The surface this binder covers lies on the glucose-specific PTS system IIA component from Lactobacillales. It is made of short helices, strands and connecting loops, and it mixes nonpolar side chains with polar and charged ones.

The target sequence is: MFSFLKKKKTVLHSPADGQLVPLTKVEDPVFSQGMMGPGIAVLPSSDDIYSPVEGTVTNVFPTKHAIGLKTKDDKDVLLHFGIDTVELKGEGFEVFVDVDDKVQTDTLLARMDRAYLKEHEKADTLMVLFPEEKEFPTVEEKTVKANDELFELD

The starting design, a 63-residue minibinder with two helices, is: MSFEAALERLFSYIMAGLERLRRAAEAGDPDSANADARFVAFLLRIFRKRLEEYRREERRRRQ

Co-folded model of the target and the binder:
């Protein structure tokens, strides 16, 4: 009973198989210079995208290039699929969740057709962003699999 | 890349979002319009935050 009165800390998991990199390596200054907050990037090696956090879906964009989440401890999360992918107008994406859905770190959120993105000259970089956070752990490059636990956030 | 370049890029995202909002409104698609409006509102909040940080830094340099 009292456990629900305490906010469960956010544990960040990799949303996909691929290469974890710091946001500073992303070739769009909006992300690499922290305009959207701290976070991680994953250079994906597969098309399936899982929830990086336990929480609730707060937004699914009609262009399907991003999903907003809220964690149990009230952190805002933006999961952004690729760079300039809003220009694809939803093509190349499937989204399997709706606003108000509860998600776990093993919930499949979306599928991004990386071959389609490559054909249209769009980077397929995945970004998990925390727009309201001021501090974030140092991100070291490494190979990750979907659902790998990365960081616990305060 | 410079802070100005990043801010200009963020502004271009805002303008693109407003265009999508306009199209959704013209198409009579309130769910899409609401989603685009929420994202534009979020981007504007970020833009204001970064601009205020810039303005504070400029005032500090003048002092």
């Amino acid at each position: 009973m009292f456990s629900f009165l305490k906010k469960k800390k956010t544990v960040l998991h990799s949303p996909a198989d691929g290469q974890l990199v710091p946001l500073t390596k992303v070739e769009d200054p909006v992300f690499s210079q922290g305009m959207m907050g701290p976070g991680i990037a994953v250079l994906p090696s597969s098309d399936d995208i899982y929830s990086p956090v336990e929480g609730t879906v707060t937004n699914v964009f009609p262009t399907k290039h991003a999903i907003g989440l809220k964690t149990k401890d009230d952190k805002d999360v933006l999961l952004h699929f690729g760079i300039d992918t809003v220009e694809l107008k939803g093509e190349g994406f499937e989204v399997f969740v709706d606003v108000d859905d509860k998600v776990q770190t093993d919930t499949l959120l979306a599928r991004m057709d990386r071959a389609y993105l490559k054909e249209h000259e769009k980077a397929d970089t995945l970004m998990v962003l925390f727009p309201e956070e001021k501090e974030f752990p140092t991100v070291e490059e490494k190979t990750v699999k979907a659902n790998d636990e990365l960081f616990e956030l305060d | 890349m410079s802070f100005e370049a990043a801010l200009e890029r963020l502004f271009s995202y805002i303008m693109a979002g407003l265009e999508r909002l306009r199209r959704a409104a013209e198409a009579g698609d309130p769910d899409s319009a609401n989603a685009d409006a929420r994202f534009v509102a979020f981007l504007l909040r970020i833009f204001r935050k970064r601009l205020e940080e810039y303005r504070r830094e400029e005032r500090r340099r003048r002092q």

Every effect described here rests on a computer's assessment of a predicted interface, so structures and outcomes alike are computed, not measured. Each mutant is made from the best design so far, the incumbent, and compared with it. Mutations always refer to the binder, and target residues are marked as such.

We begin with R45M, in helix 2. The starting design has no reliable placement on the target, so R45 has no known partners. The mutation is predicted to be damaging. Methionine removes a positive charge, but the mutant is not reliably placed either, and no contact can explain the loss.

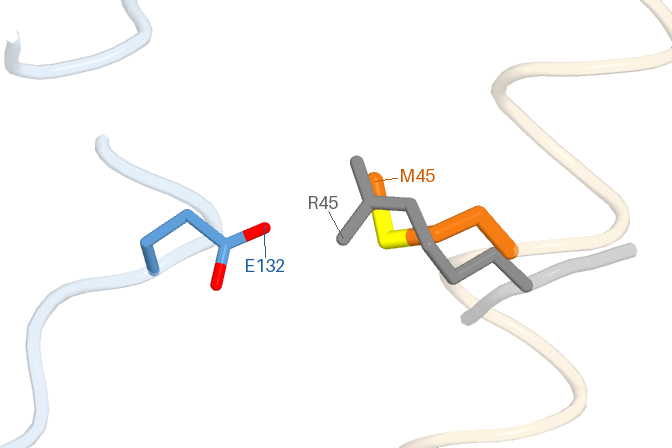
R45M near target E132, with the old side chain in gray, the new one in orange and target residues in blue. The close-ups each come from a single predicted structure, whose polar contacts are dashed; the description keeps to bonds found in a majority of the models.

I46E puts an acid in place of a nonpolar helix 2 residue whose contacts are likewise unknown. Predicted affinity falls. The docking stays uncertain, so the cost of burying a charge is only a possible reason.

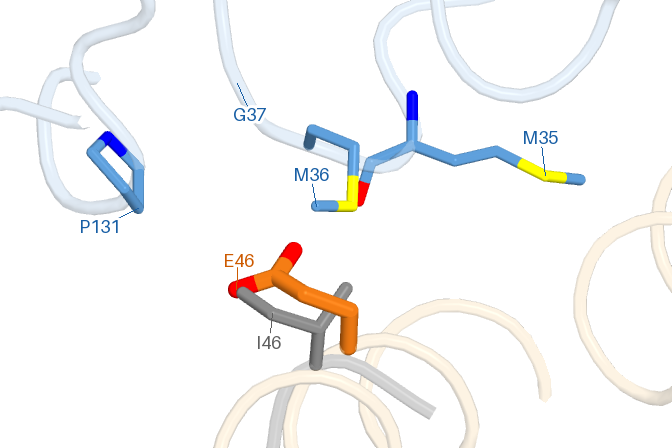
I46E with target M35, M36, G37 and P131.

In helix 1, A6S adds a hydroxyl to an alanine with no assignable contacts. This mutant underperforms in silico and remains unsettled on the target. Serine favors helices less than alanine does, which may contribute.

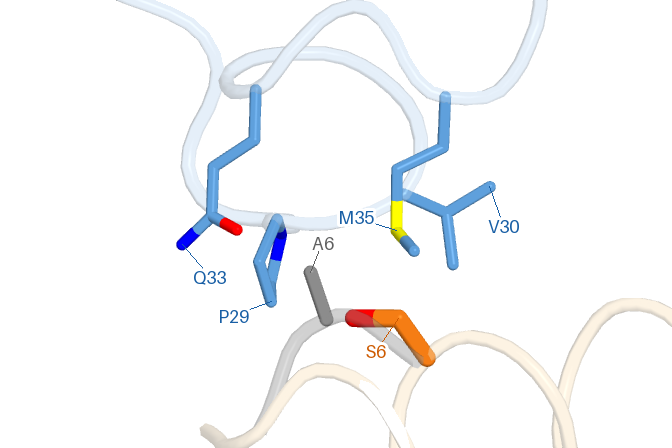
A6S with target P29, V30, Q33 and M35.

S2D changes a serine in the N-terminal loop, also without known partners. It is predicted to be tolerated, though no dependable binding mode emerges. The starting design remains the incumbent.

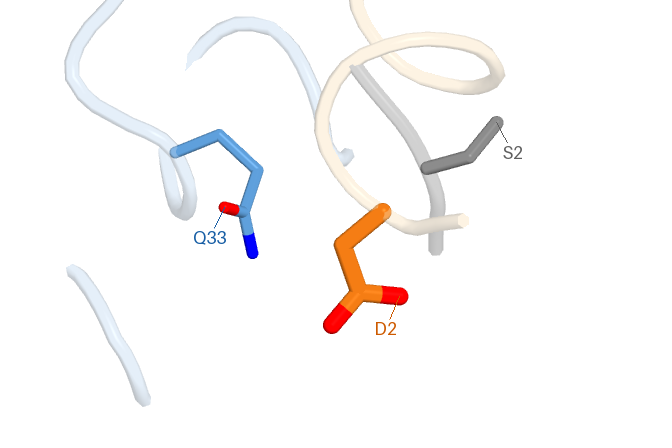
S2D beside target Q33.

A6Y returns to the helix 1 alanine, still unplaced, with a large aromatic ring. The change is computed to be unfavorable, and the geometry remains unclear. Since serine and tyrosine both fare worse, this position may prefer something small and nonpolar.

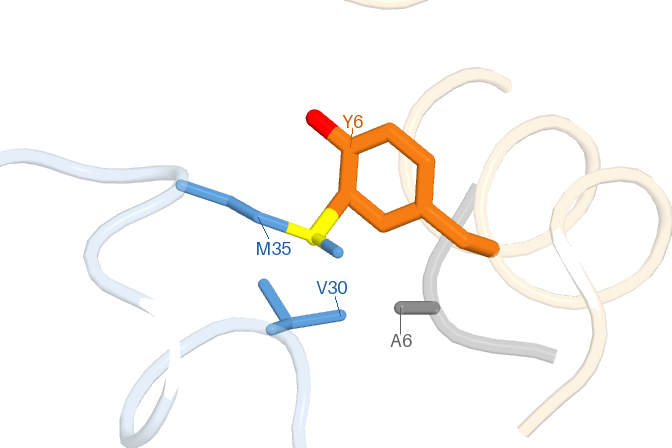
A6Y with target V30 and M35, the old binder laid onto the new pose.

Y13R exchanges a helix 1 tyrosine, whose partners cannot yet be identified, for a long cationic side chain. Predicted affinity is essentially unchanged. The arginine has no trustworthy contacts either, and the mutation is not kept.

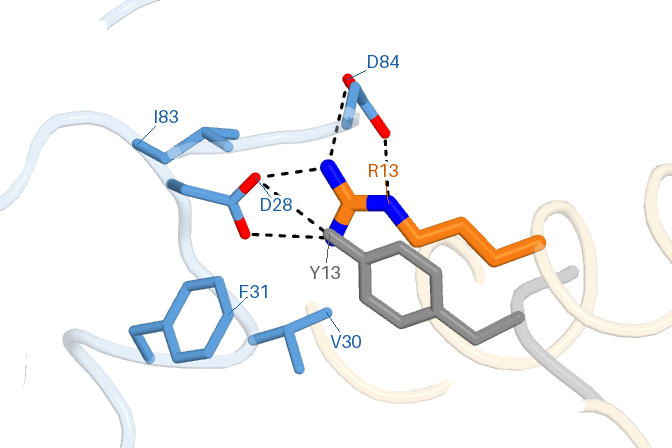
Y13R with target D28, V30, F31, I83 and D84.

F3L trims an aromatic residue of unknown contacts at the start of helix 1. The mutant is expected to be a weaker binder. Leucine offers less nonpolar surface, but with the placement still in doubt, the cause is unresolved.

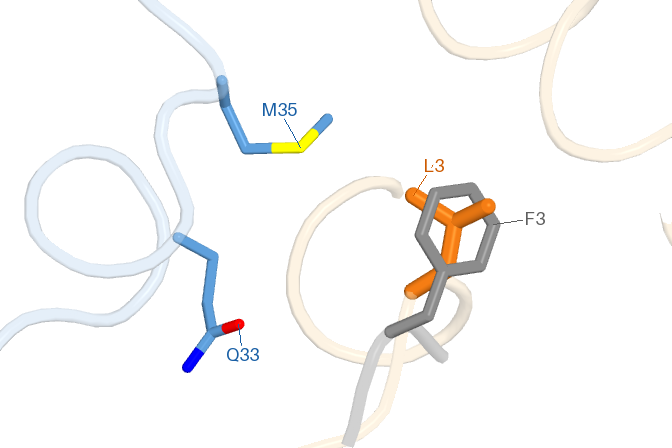
F3L with target Q33 and M35.

M1I replaces the flexible N-terminal methionine, which has no established partners, with a branched side chain. It is predicted to be advantageous, and the binder now takes a credible position on the target. I1 rests against target P29, and its backbone forms a hydrogen bond with target Q33. The more rigid side chain may help seat this end of the binder. M1I becomes the incumbent.

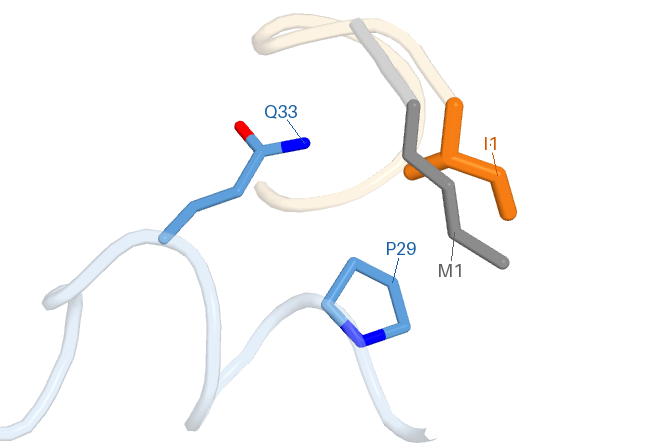
M1I with target P29 and Q33.

K49R alters a helix 2 lysine that only grazes target P131. The exchange is computed to be neutral. Arginine donates a hydrogen bond to the backbone of target P131 and forms a salt bridge with target E132, while binder F39 loses touch with target L78. Exposed polar contacts compete with water, which may be why they add so little. K49 stays.

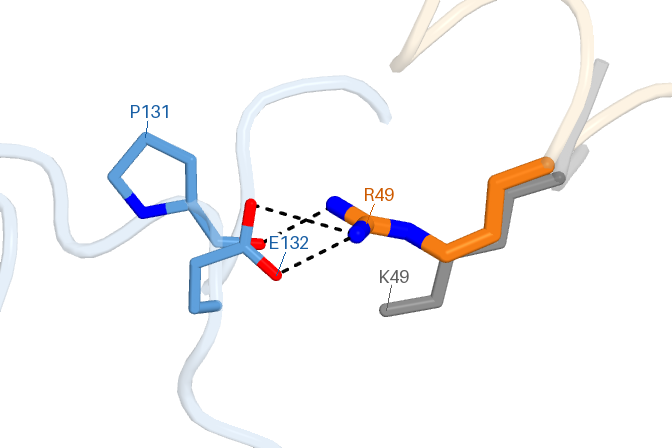
K49R with target P131 and E132.

F39W enlarges a helix 2 ring that lies against target F61 and L78. Predicted affinity rises sharply. The tryptophan keeps target F61, gives up target L78, and reaches target H65, H80 and V86. Its broad indole probably fills this aromatic and nonpolar patch more completely. Helix 1 adjusts too: binder Y13 gains contacts with target D28 and D84, R9 lets go of target D28, and I1 trades its hydrogen bond to target Q33 for packing. The incumbent is now M1I+F39W.

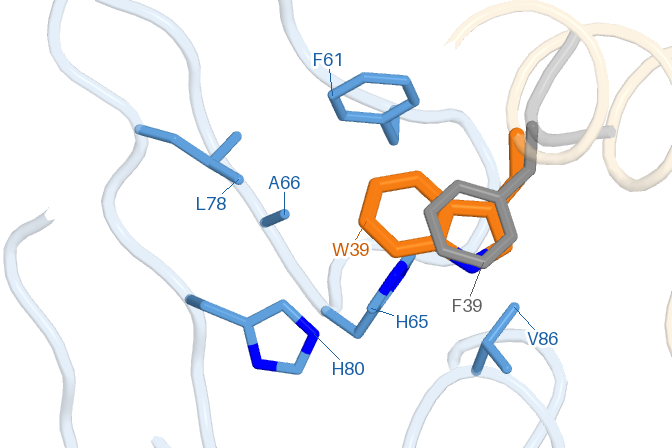
F39W with target F61, H65, A66, L78, H80 and V86, the old binder laid onto the new pose.

Y13R comes up again in this background, where the tyrosine hydrogen-bonds to target D28 and D84 and leans on target D28 and V30. The mutant outperforms the incumbent in silico. R13 forms salt bridges with both aspartates, while binder L7 and L43 come to touch target M35 and M36, respectively. A positive charge suits this acidic spot, but presumably pays off only once the binder is seated, which would explain the earlier neutral result. A mutation's value can thus depend on its background. M1I+F39W+Y13R is carried forward.

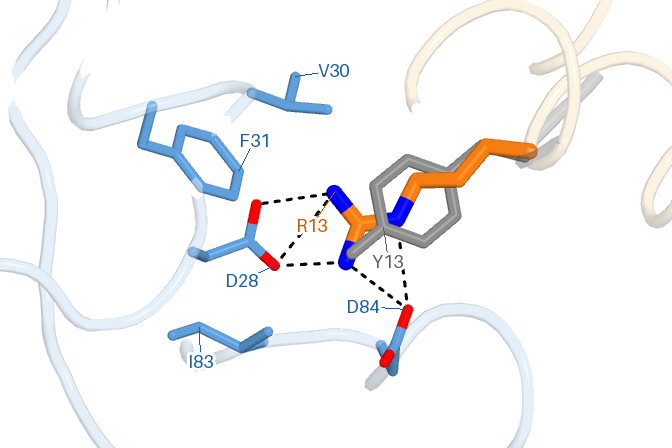
Y13R with target D28, V30, F31, I83 and D84.

R50N shortens a helix 2 arginine that lies along target M35 and hydrogen-bonds to the backbones of target M35 and P131. The mutation is predicted to be tolerated. Asparagine keeps both interactions with target M35 but misses target P131. Binder W39 also parts from target A66, and L43 from target M36. None of the lost contacts seems essential, and the incumbent stands.

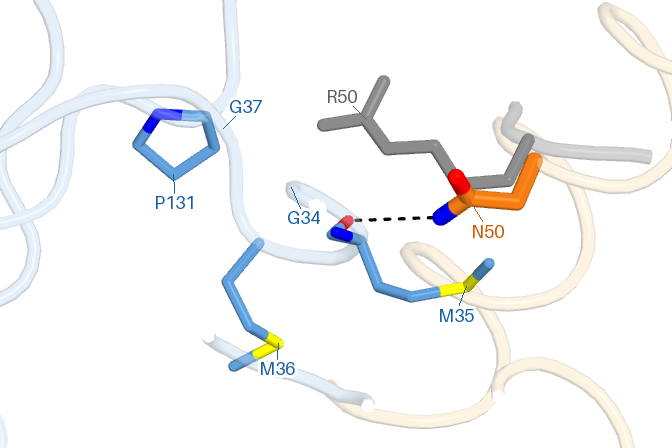
R50N with target G34, M35, M36, G37 and P131.

L43W puts a much larger residue in helix 2, where leucine touches target M36. It is computed to be strongly unfavorable. W43 contacts target V30, F31 and M36, and binder L10, R20 and K49 pick up contacts as well, but W39 pulls away from target H65, A66 and H80. The added bulk probably pries the neighboring tryptophan out of its site. New contacts need not make up for disturbing a valuable one.

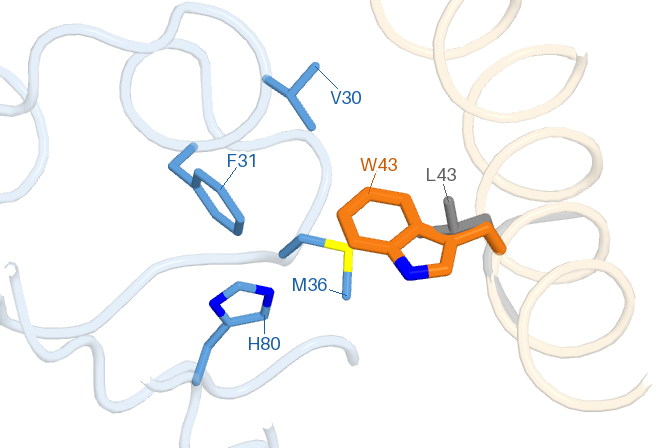
L43W with target V30, F31, M36 and H80.

W39E substitutes an acid for the indole that spans target F61, H65, A66, H80 and V86. Predicted affinity falls steeply, and the binder can no longer be docked with any certainty. A small charged side chain cannot cover this patch, and losing the binding mode suggests that W39 anchors the whole interface.

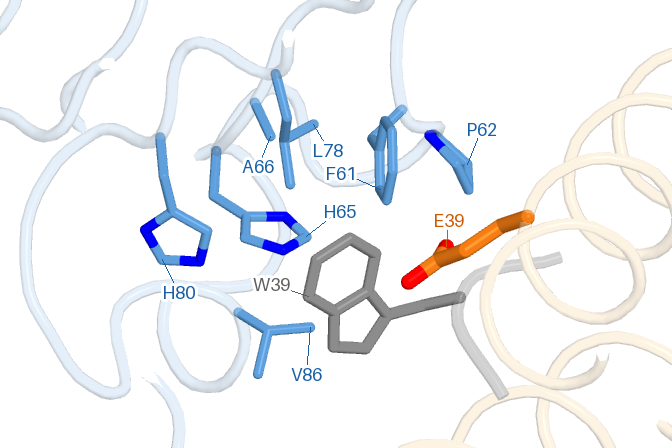
W39E with target F61, P62, H65, A66, L78, H80 and V86.

R20L removes the charge from a helix 1 arginine that just brushes target V86 and E87. The mutant is expected to be a much weaker binder. Leucine makes only glancing contact with target T63 and V86, and binder W39 slips from target A66, as it did harmlessly in R50N. These contacts do not explain so large a drop, although longer-range attraction to target E87 may have been lost.

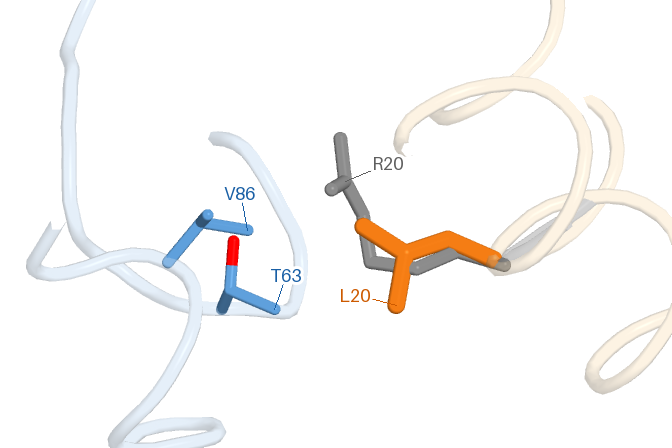
R20L with target T63 and V86, the old binder laid onto the new pose.

L10M lengthens a helix 1 residue that sits against target V30. The modelled affinity holds steady. Methionine keeps that contact and extends to target M35 and M36, while binder L43 loses target M36. One nonpolar contact appears to substitute for another, and L10 is retained.

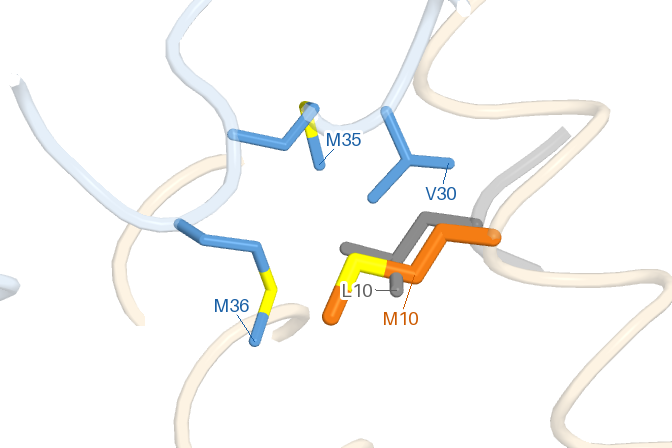
L10M with target V30, M35 and M36.

R38T changes a helix 2 arginine that hydrogen-bonds to target N59 and the backbone of target V60, and rests on target P62. The mutant performs about as well as the incumbent in silico. Threonine gives up the hydrogen bonds and nestles against target F61 and P62, while binder A35 leaves target P62 and W39 leaves target A66. Either the hydrogen bonds are worth little or the new packing compensates. The incumbent is unchanged.

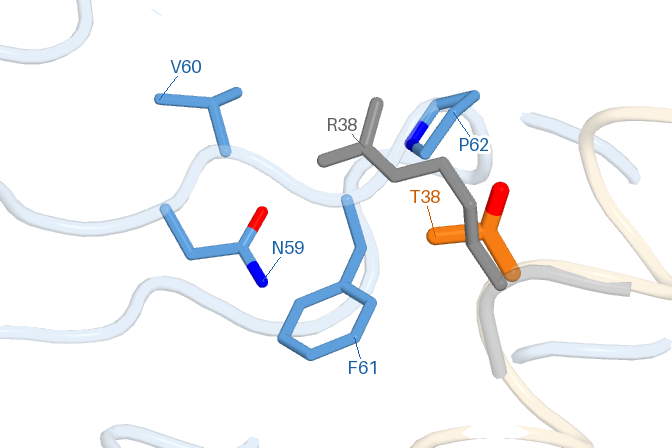
R38T with target N59, V60, F61 and P62.

A35D introduces a carboxylate in helix 2, where alanine meets target P62. It is predicted to be severely damaging. Aspartate still touches the proline, and binder W39 again loses target A66, so the contacts alone say little. A likely cost is stripping water from a charge beside a nonpolar ring, and aspartate is also a poor helix former.

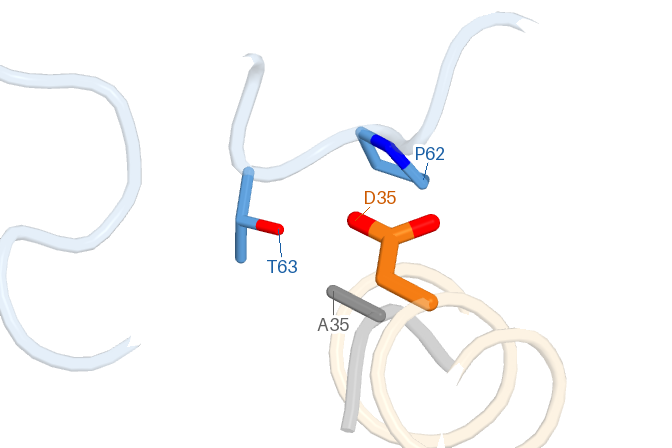
A35D with target P62 and T63.

W39Y offers a smaller, hydroxyl-bearing ring in place of the tryptophan that covers target F61, H65, A66, H80 and V86. The mutant underperforms by a wide margin in silico. Tyrosine reaches only target F61 and H65, while binder L7 loses target M35 and R38 loses its packing against target P62. Phenylalanine also falls well short here, so the size and shape of the indole seem to matter beyond aromatic character alone.

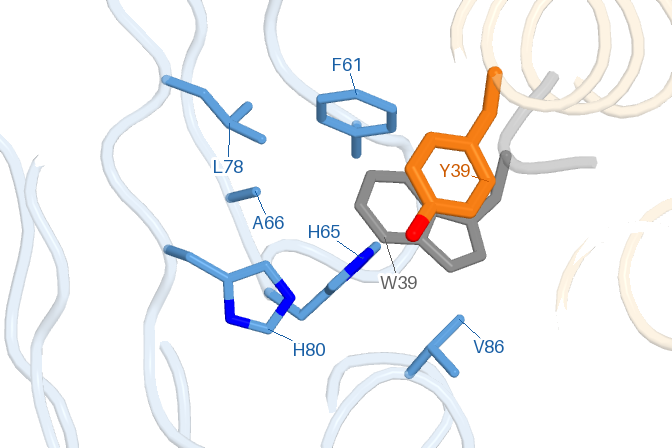
W39Y with target F61, H65, A66, L78, H80 and V86.

The best design overall is M1I+F39W+Y13R. It has a confidently modelled interface and is expected to be a far stronger binder than the starting design.

Its sequence is: ISFEAALERLFSRIMAGLERLRRAAEAGDPDSANADARWVAFLLRIFRKRLEEYRREERRRRQ

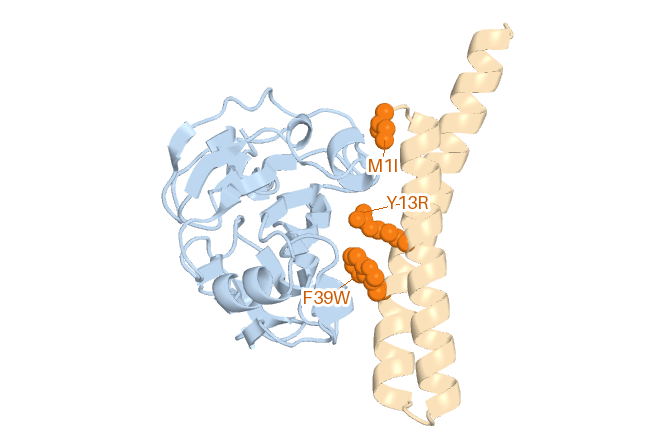
The final complex, with the target in pale blue, the binder in pale orange and the side chains that differ from the start as orange spheres.

Above all, the predictions favor tryptophan at binder position 39, spread over target F61, H65, A66, H80 and V86. They also favor arginine at 13, pairing with target D28 and D84 once the binder is seated, and isoleucine at 1, against target P29 and Q33. Around these, nonpolar binder residues F3, A6, L7, L10 and L43 cover the target stretch from P29 to M36, and the untested F42 meets target F61 and L78.

There is more freedom at binder positions 10, 38, 49 and 50, where the substitutions tried make little predicted difference. The predictions argue against a smaller ring or an acid at 39, tryptophan's bulk at 43, an acid at 35 in place of the small alanine, and leucine in place of R20. More tentatively, since the evidence comes from uncertainly docked designs, they favor keeping F3, A6, R45 and I46.